# Nanobody Edits Against ClpS

The target is the bacterial ATP-dependent Clp protease adapter protein ClpS.

Target sequence: MGASTSTIQKTRVKVKEPKRYKVIMHNDDFTSMEFVIFVLMNIFNKNEMEANDLMMKVHKGGSAIVGTYSYDIAKSKMEKTTALARQEGFPFKVTIEVV

Starting nanobody, numbered sequentially rather than by an antibody scheme: EVQLVESGGGVVQPGGSLRLSCAASGFTFSSYFMSWVRQAPGKGPEWVSQITPSGRGTYYADSVKGRFTISRDNSKNTLYLQMNSLRPEDTALYYCAREGGIGPNSSDKSSQGTLVTVSS

Predicted structure:
């Protein structure tokens, strides 16, 4: 089997593992707790208790990871959240970061 | 006018208990997260505990977990803090706060505070 690579020499195809991205919410003094709960439930599919716990982590810890997704999904959720926040007049900061 | 009026402070021996109350008026109490904060002499404010609008979610600083219990009675517009197994380092001015935003300076109304002194 080890010799199979030289005997049946095929072009080696490097399989690129899909990178995962964490979505991070950051606290500020102006974005309401109710808005963050709404976003966590409706954009990040958290139930009420999960959303409350995550909001508290953002509030007390400064930031919290709220989900991990493929790049396109993480970016889409970040952008939708940011757009909703700006519509409400909130400076809410949401970032994505490779895992 | 939004008002928060606390009571229940006093002097207690180590190992003792106190129950603080915070009466709220002038806003829809049941719609807000509420917190207890304390400030020891010569120190900055320290968050103690927080409770969800419904009262079903409660959160505590590590220094008070297992000893303090936050609760609320939305029919009476009142927030409570039951403090058990009190220690000298719990000595502080305790006040309740209404949470407006998600940041460390986000409280938009606070009570004046009630002094709790734990000493023998």

All structures and binding changes here are computed predictions, not experimental observations.

## Step 1: Gly101 to Glu

Changing the binder's Gly101 to Glu is predicted to destabilize the complex. The glycine only grazes a stretch of the target that includes Asp28 and Asp29, and the variant cannot be placed reliably. A likely cause is repulsion between the new carboxylate and those aspartates.

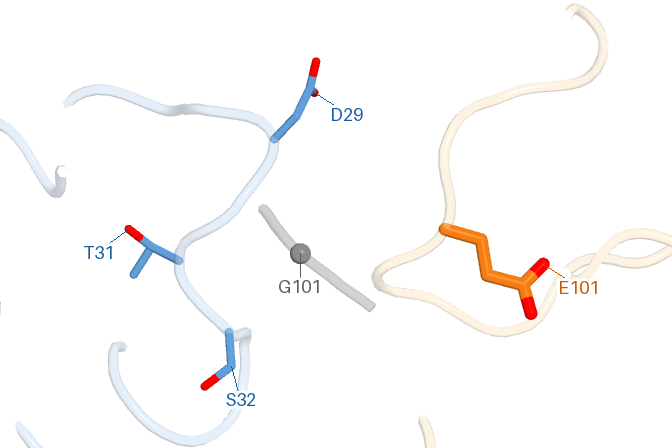
Gly101 to Glu overlaid on the template's pose, with the old residue gray, the new one orange, and target Asp29, Thr31 and Ser32 blue. In every panel, a dashed line is a polar contact in that particular model; the description keeps to bonds found in a majority of the models.

## Step 2: Tyr59 to Ile

The edit Tyr59 to Ile is predicted to be damaging. Tyrosine hydrogen-bonds to target Asp53 and rests against target Met56, whereas the variant has no dependable binding geometry. Isoleucine offers neither a flat ring nor a polar group, and either loss could matter.

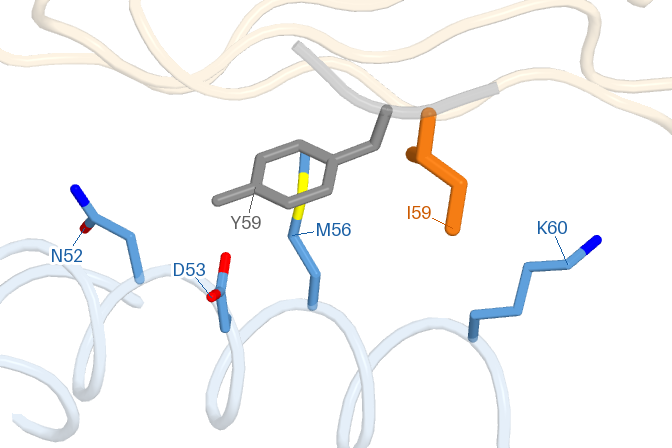
Tyr59 to Ile, with target Asn52, Asp53, Met56 and Lys60.

## Step 3: Gly103 to Ala

Gly103 to Ala adds a methyl group and is predicted to destabilize the complex. The glycine backbone hydrogen-bonds to that of target Asp28; with alanine, the binder's placement becomes uncertain. This close approach may leave no room for a side chain, or may need backbone angles that favor glycine.

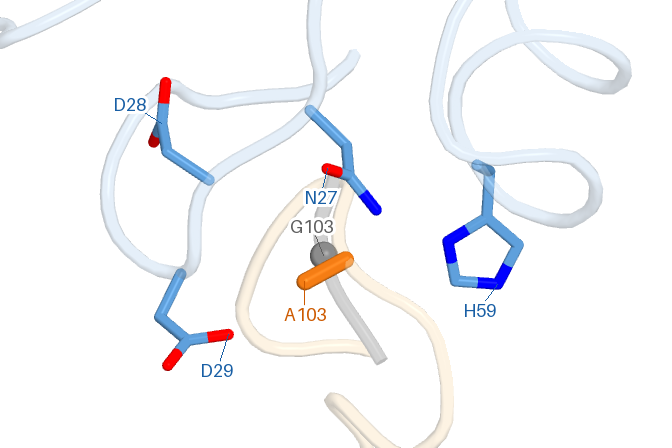
Gly103 to Ala beside target Asn27, Asp28, Asp29 and His59.

## Step 4: Ser106 to Lys

For Ser106 to Lys, the predicted effect is damaging. Serine lies against target Asp29, so a positive charge might seem suitable, yet no convincing complex emerges. A nearby opposite charge does not guarantee that a long side chain will fit.

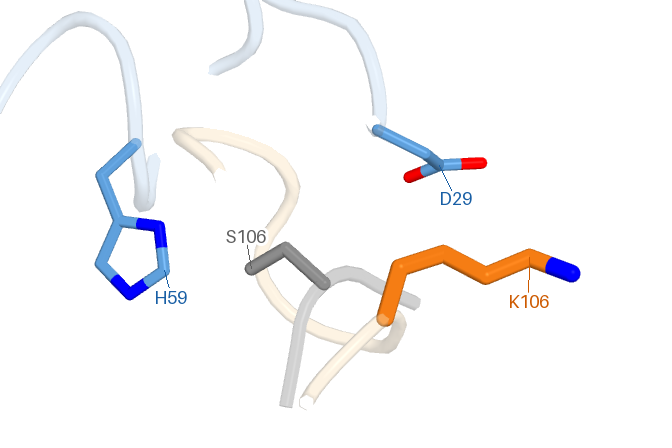
Ser106 to Lys, with target Asp29 and His59.

## Step 5: Gln50 to Val

Editing Gln50 to Val is predicted to destabilize the complex. Glutamine touches target Met56 and hydrogen-bonds to target His59, while the variant has no well-defined position on the target. Valine is probably too short, and its side chain cannot hydrogen-bond.

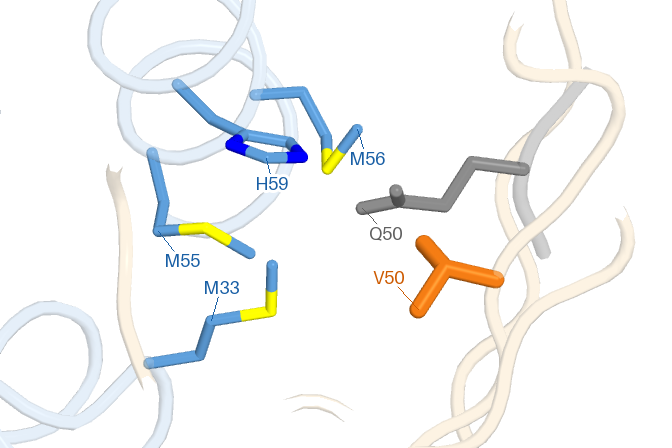
Gln50 to Val near target Met33, Met55, Met56 and His59.

## Step 6: Ile102 to Thr

Ile102 to Thr is predicted to be a damaging edit. Isoleucine nestles among the target's Asn27, Asp28, Thr31, Met33, Val36, Met55 and Phe92, held by backbone hydrogen bonds. The variant yields no trustworthy arrangement, presumably because a smaller, polar side chain fills this partly hydrophobic pocket poorly. The starting design remains the template, the design on which the next edit is made.

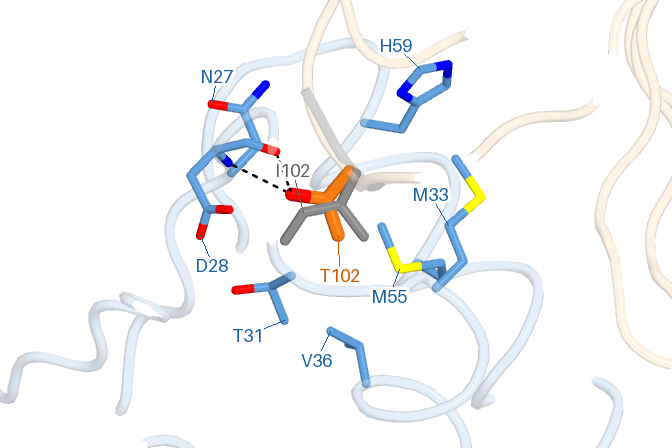
Ile102 to Thr among target Asn27, Asp28, Thr31, Met33, Val36, Met55 and His59.

## Step 7: Gly101 to Arg

Changing Gly101 to Arg is predicted to stabilize the complex greatly. Where glycine made only glancing contact, arginine lies against target Phe30 and hydrogen-bonds to the backbone of target Asp29. Binder Gly100 and Gly103 gain backbone hydrogen bonds to target Met33 and Asn27, respectively. Binder Ile102 trades its hydrogen bond to target His59 for packing, and binder Ser106 leaves target Asp29.

Together with the glutamate result, this suggests that the acidic loop of the target prefers a positive neighbor. The variant becomes the template.

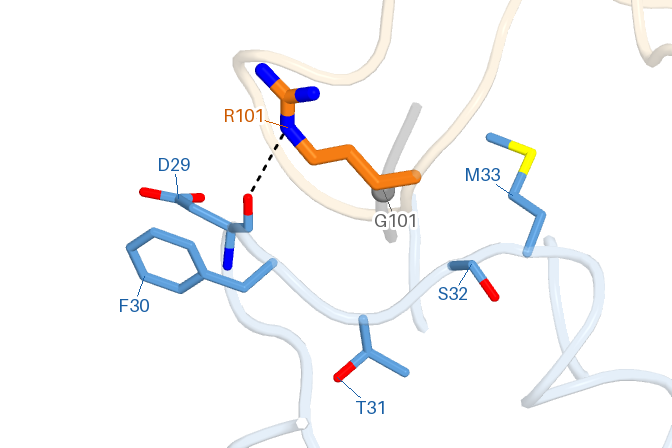
Gly101 to Arg, with target Asp29, Phe30, Thr31, Ser32 and Met33.

## Step 8: Phe33 to Ile

The edit Phe33 to Ile is predicted to be severely damaging. The binder's ring sits against target Met33 and Met55, and without it the docking is unresolved. Methionines pack well on aromatic faces, which a short, branched chain probably cannot imitate.

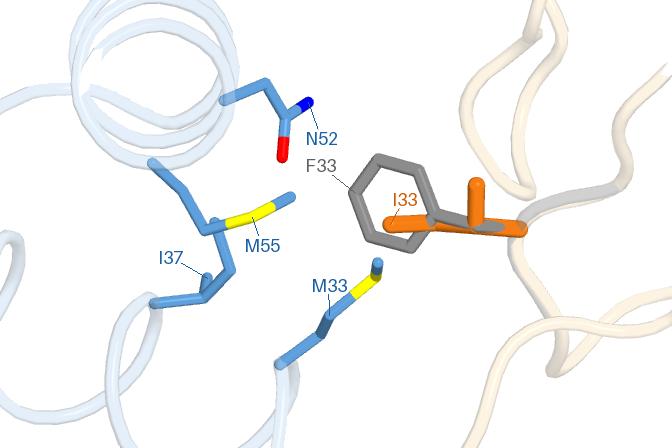
Phe33 to Ile overlaid on the template's pose, with target Met33, Ile37, Asn52 and Met55.

## Step 9: Phe33 to Trp

Phe33 to Trp is predicted to be advantageous. Tryptophan keeps the contacts with target Met33 and Met55 and extends to target Asn52 and Met56, while binder Trp47 also reaches Met56. The broader ring plausibly covers more of this methionine-rich surface. Trp33 joins Arg101 in the template.

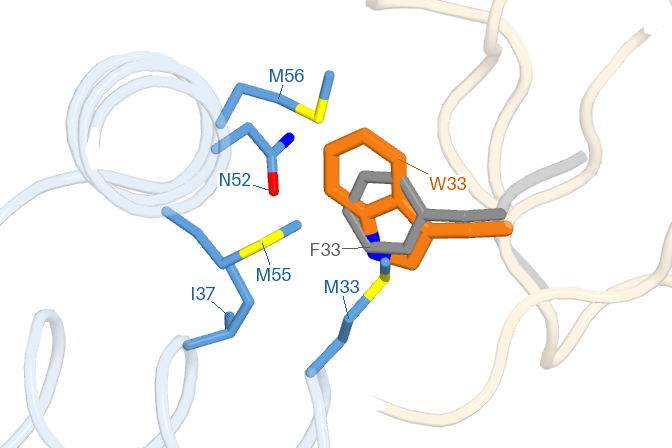
Phe33 to Trp beside target Met33, Ile37, Asn52, Met55 and Met56.

## Step 10: Gly100 to Lys

Editing Gly100 to Lys is predicted to stabilize the complex. The contacts do not explain why: the backbone hydrogen bond with target Met33 persists, the new side chain finds no partner on the target, and binder Ile102 loses touch with Met33. Lys100 is carried forward in the template.

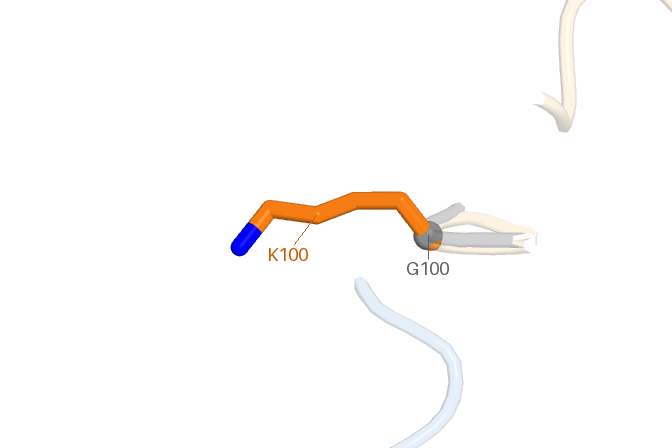
Gly100 to Lys, with no target residue near enough to be drawn.

## Step 11: Glu99 to Trp

Glu99 to Trp is predicted to destabilize the complex strongly. Like glutamate, tryptophan touches target Met33, and it adds target His59. Other contacts appear nearby, but binder Ile102 loses target Met55 and His59, and binder Gly103 loses its hydrogen bond to target Asn27. The bulky ring may unseat the loop from the pocket, outweighing the gains. The template keeps Glu99.

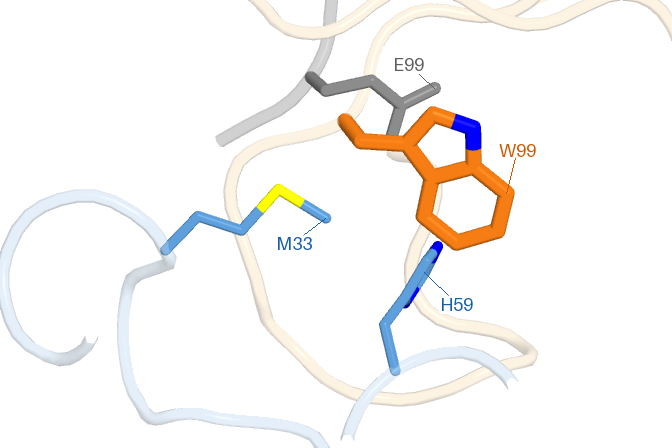
Glu99 to Trp, with target Met33 and His59.

## Step 12: Ser106 to Glu

For Ser106 to Glu, the predicted effect is highly damaging. In this template serine only brushes target Met33 and His59, and glutamate makes no lasting contact. The loop's contacts are reshuffled: despite some gains, binder Ile102 again stops packing against target Met55 and His59, and binder Gly103 releases target Asn27. Since lysine also fares poorly here, small size may matter more than the sign of the charge.

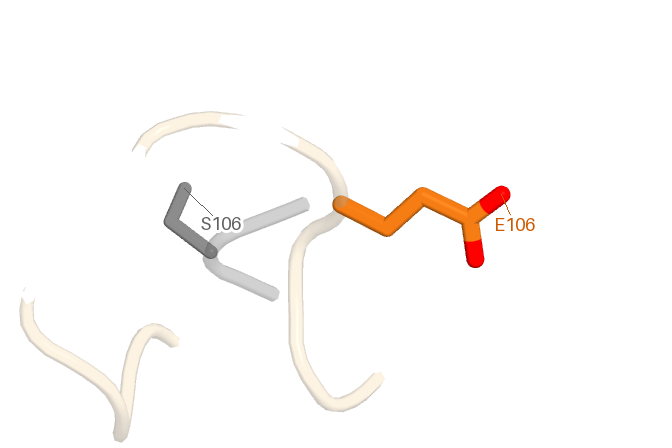
Ser106 to Glu, with the template overlaid on the new pose and no target residue close enough to show.

## Step 13: Tyr59 to Leu

Changing Tyr59 to Leu is predicted to destabilize the complex markedly. Tyrosine hydrogen-bonds to the side chain and backbone of target Asp53. Leucine keeps target Met56 and reaches target Lys60 but abandons Asp53, while binder Trp33 and Trp47 lose Met56. As with isoleucine, hydrophobic contact alone appears insufficient.

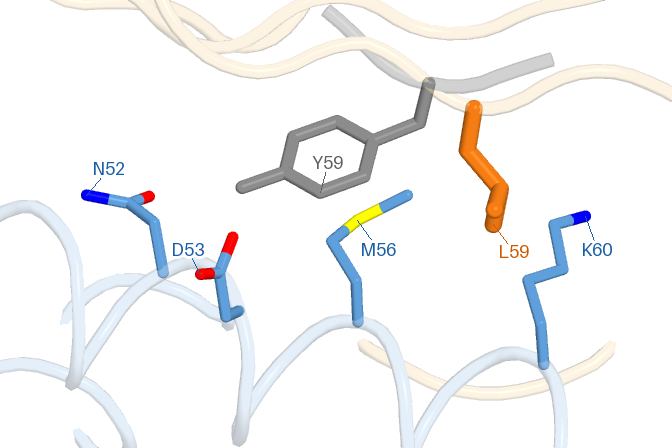
Tyr59 to Leu near target Asn52, Asp53, Met56 and Lys60.

## Step 14: Gln50 to Ser

The edit Gln50 to Ser is predicted to be very damaging. Glutamine presses against target Met56, which serine scarcely reaches, and binder Pro104 loses target Asp29. Glutamine has no hydrogen bond to target His59 in this template, so short reach is the likelier fault shared by serine and valine.

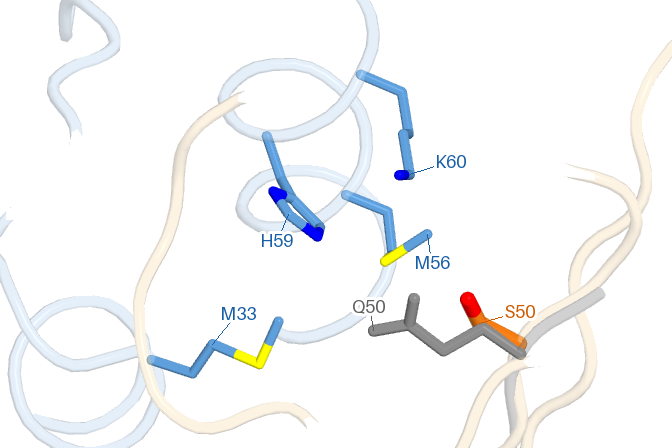
Gln50 to Ser, with target Met33, Met56, His59 and Lys60.

## Step 15: Tyr59 to His

Tyr59 to His is predicted to be tolerated, leaving stability about the same. Histidine preserves a hydrogen bond to target Asp53 and packing against target Met56, and it adds target Asn52, though the bond to the Asp53 backbone is gone. A ring that can donate a hydrogen bond seems to supply what isoleucine and leucine lack. With no clear gain, the template retains tyrosine.

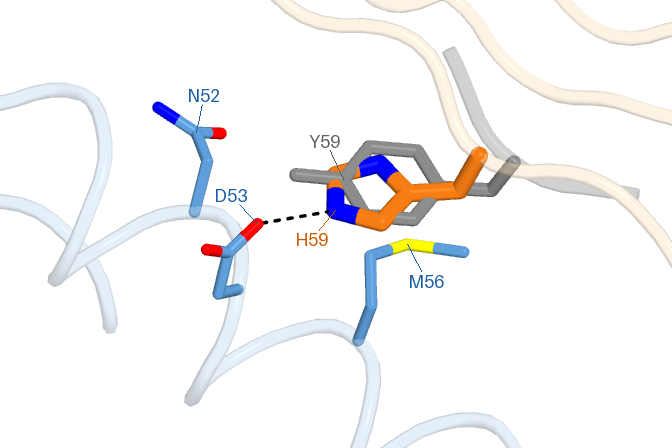
Tyr59 to His beside target Asn52, Asp53 and Met56.

## Step 16: Gly103 to Glu

Editing Gly103 to Glu is predicted to destabilize the complex sharply. The glycine backbone hydrogen-bonds to target Asn27, Asp28 and His59, whereas the variant has no credible bound arrangement. Because even alanine is disfavored, crowding or backbone strain is the probable cause, perhaps worsened by repulsion from the target's aspartates.

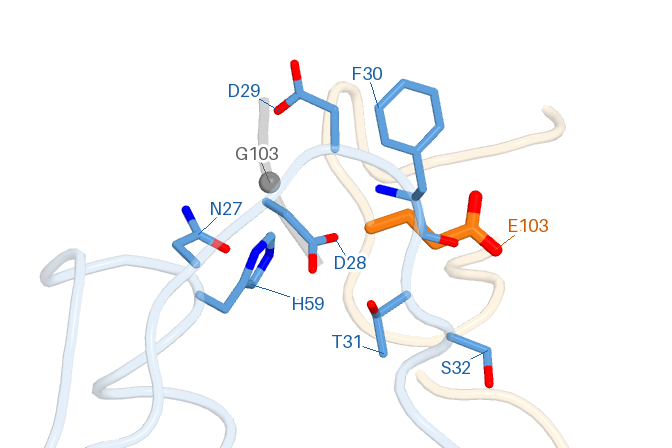
Gly103 to Glu overlaid on the template's pose, with target Asn27 through Ser32 and His59.

## The final design

The best design combines Gly101 to Arg, Phe33 to Trp and Gly100 to Lys. Its interface is modelled with confidence, and its complex is predicted to be far more stable than that of the starting nanobody.

Final sequence: EVQLVESGGGVVQPGGSLRLSCAASGFTFSSYWMSWVRQAPGKGPEWVSQITPSGRGTYYADSVKGRFTISRDNSKNTLYLQMNSLRPEDTALYYCAREKRIGPNSSDKSSQGTLVTVSS

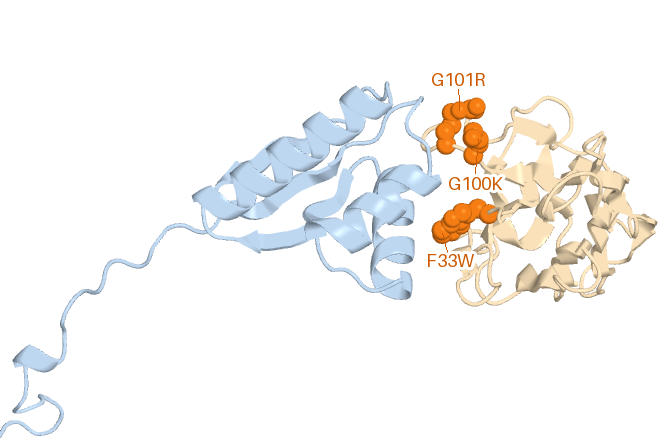
The whole final complex, with the target pale blue, the binder pale orange, and side chains that differ from the start as orange spheres.

## What ClpS wants from a binder

The predictions favor a binder loop that fits closely against target Asn27 through Met33. Binder position 102 calls for a hydrophobic side chain such as isoleucine, reaching target Val36, Met55 and Phe92, and position 103 for glycine with its backbone hydrogen bonds. Arginine suits position 101, beside target Phe30 and the aspartates. Lysine is preferred to glycine at 100, for reasons the contacts leave open.

Against the target's helices, the predictions favor a large aromatic ring at binder position 33, the reach of glutamine at 50, and a hydrogen-bonding ring, tyrosine or histidine, at 59. Binder Trp47 and Thr52 add packing, and binder Arg56 forms a salt bridge with target Glu48, although no step tests these positions.

The predictions disfavor aliphatic replacements for the rings at binder positions 33 and 59, shorter side chains at 50 and 102, and glutamate at 101. They also argue against added bulk at 99, 103 and 106, where a larger residue may disturb the loop's fit.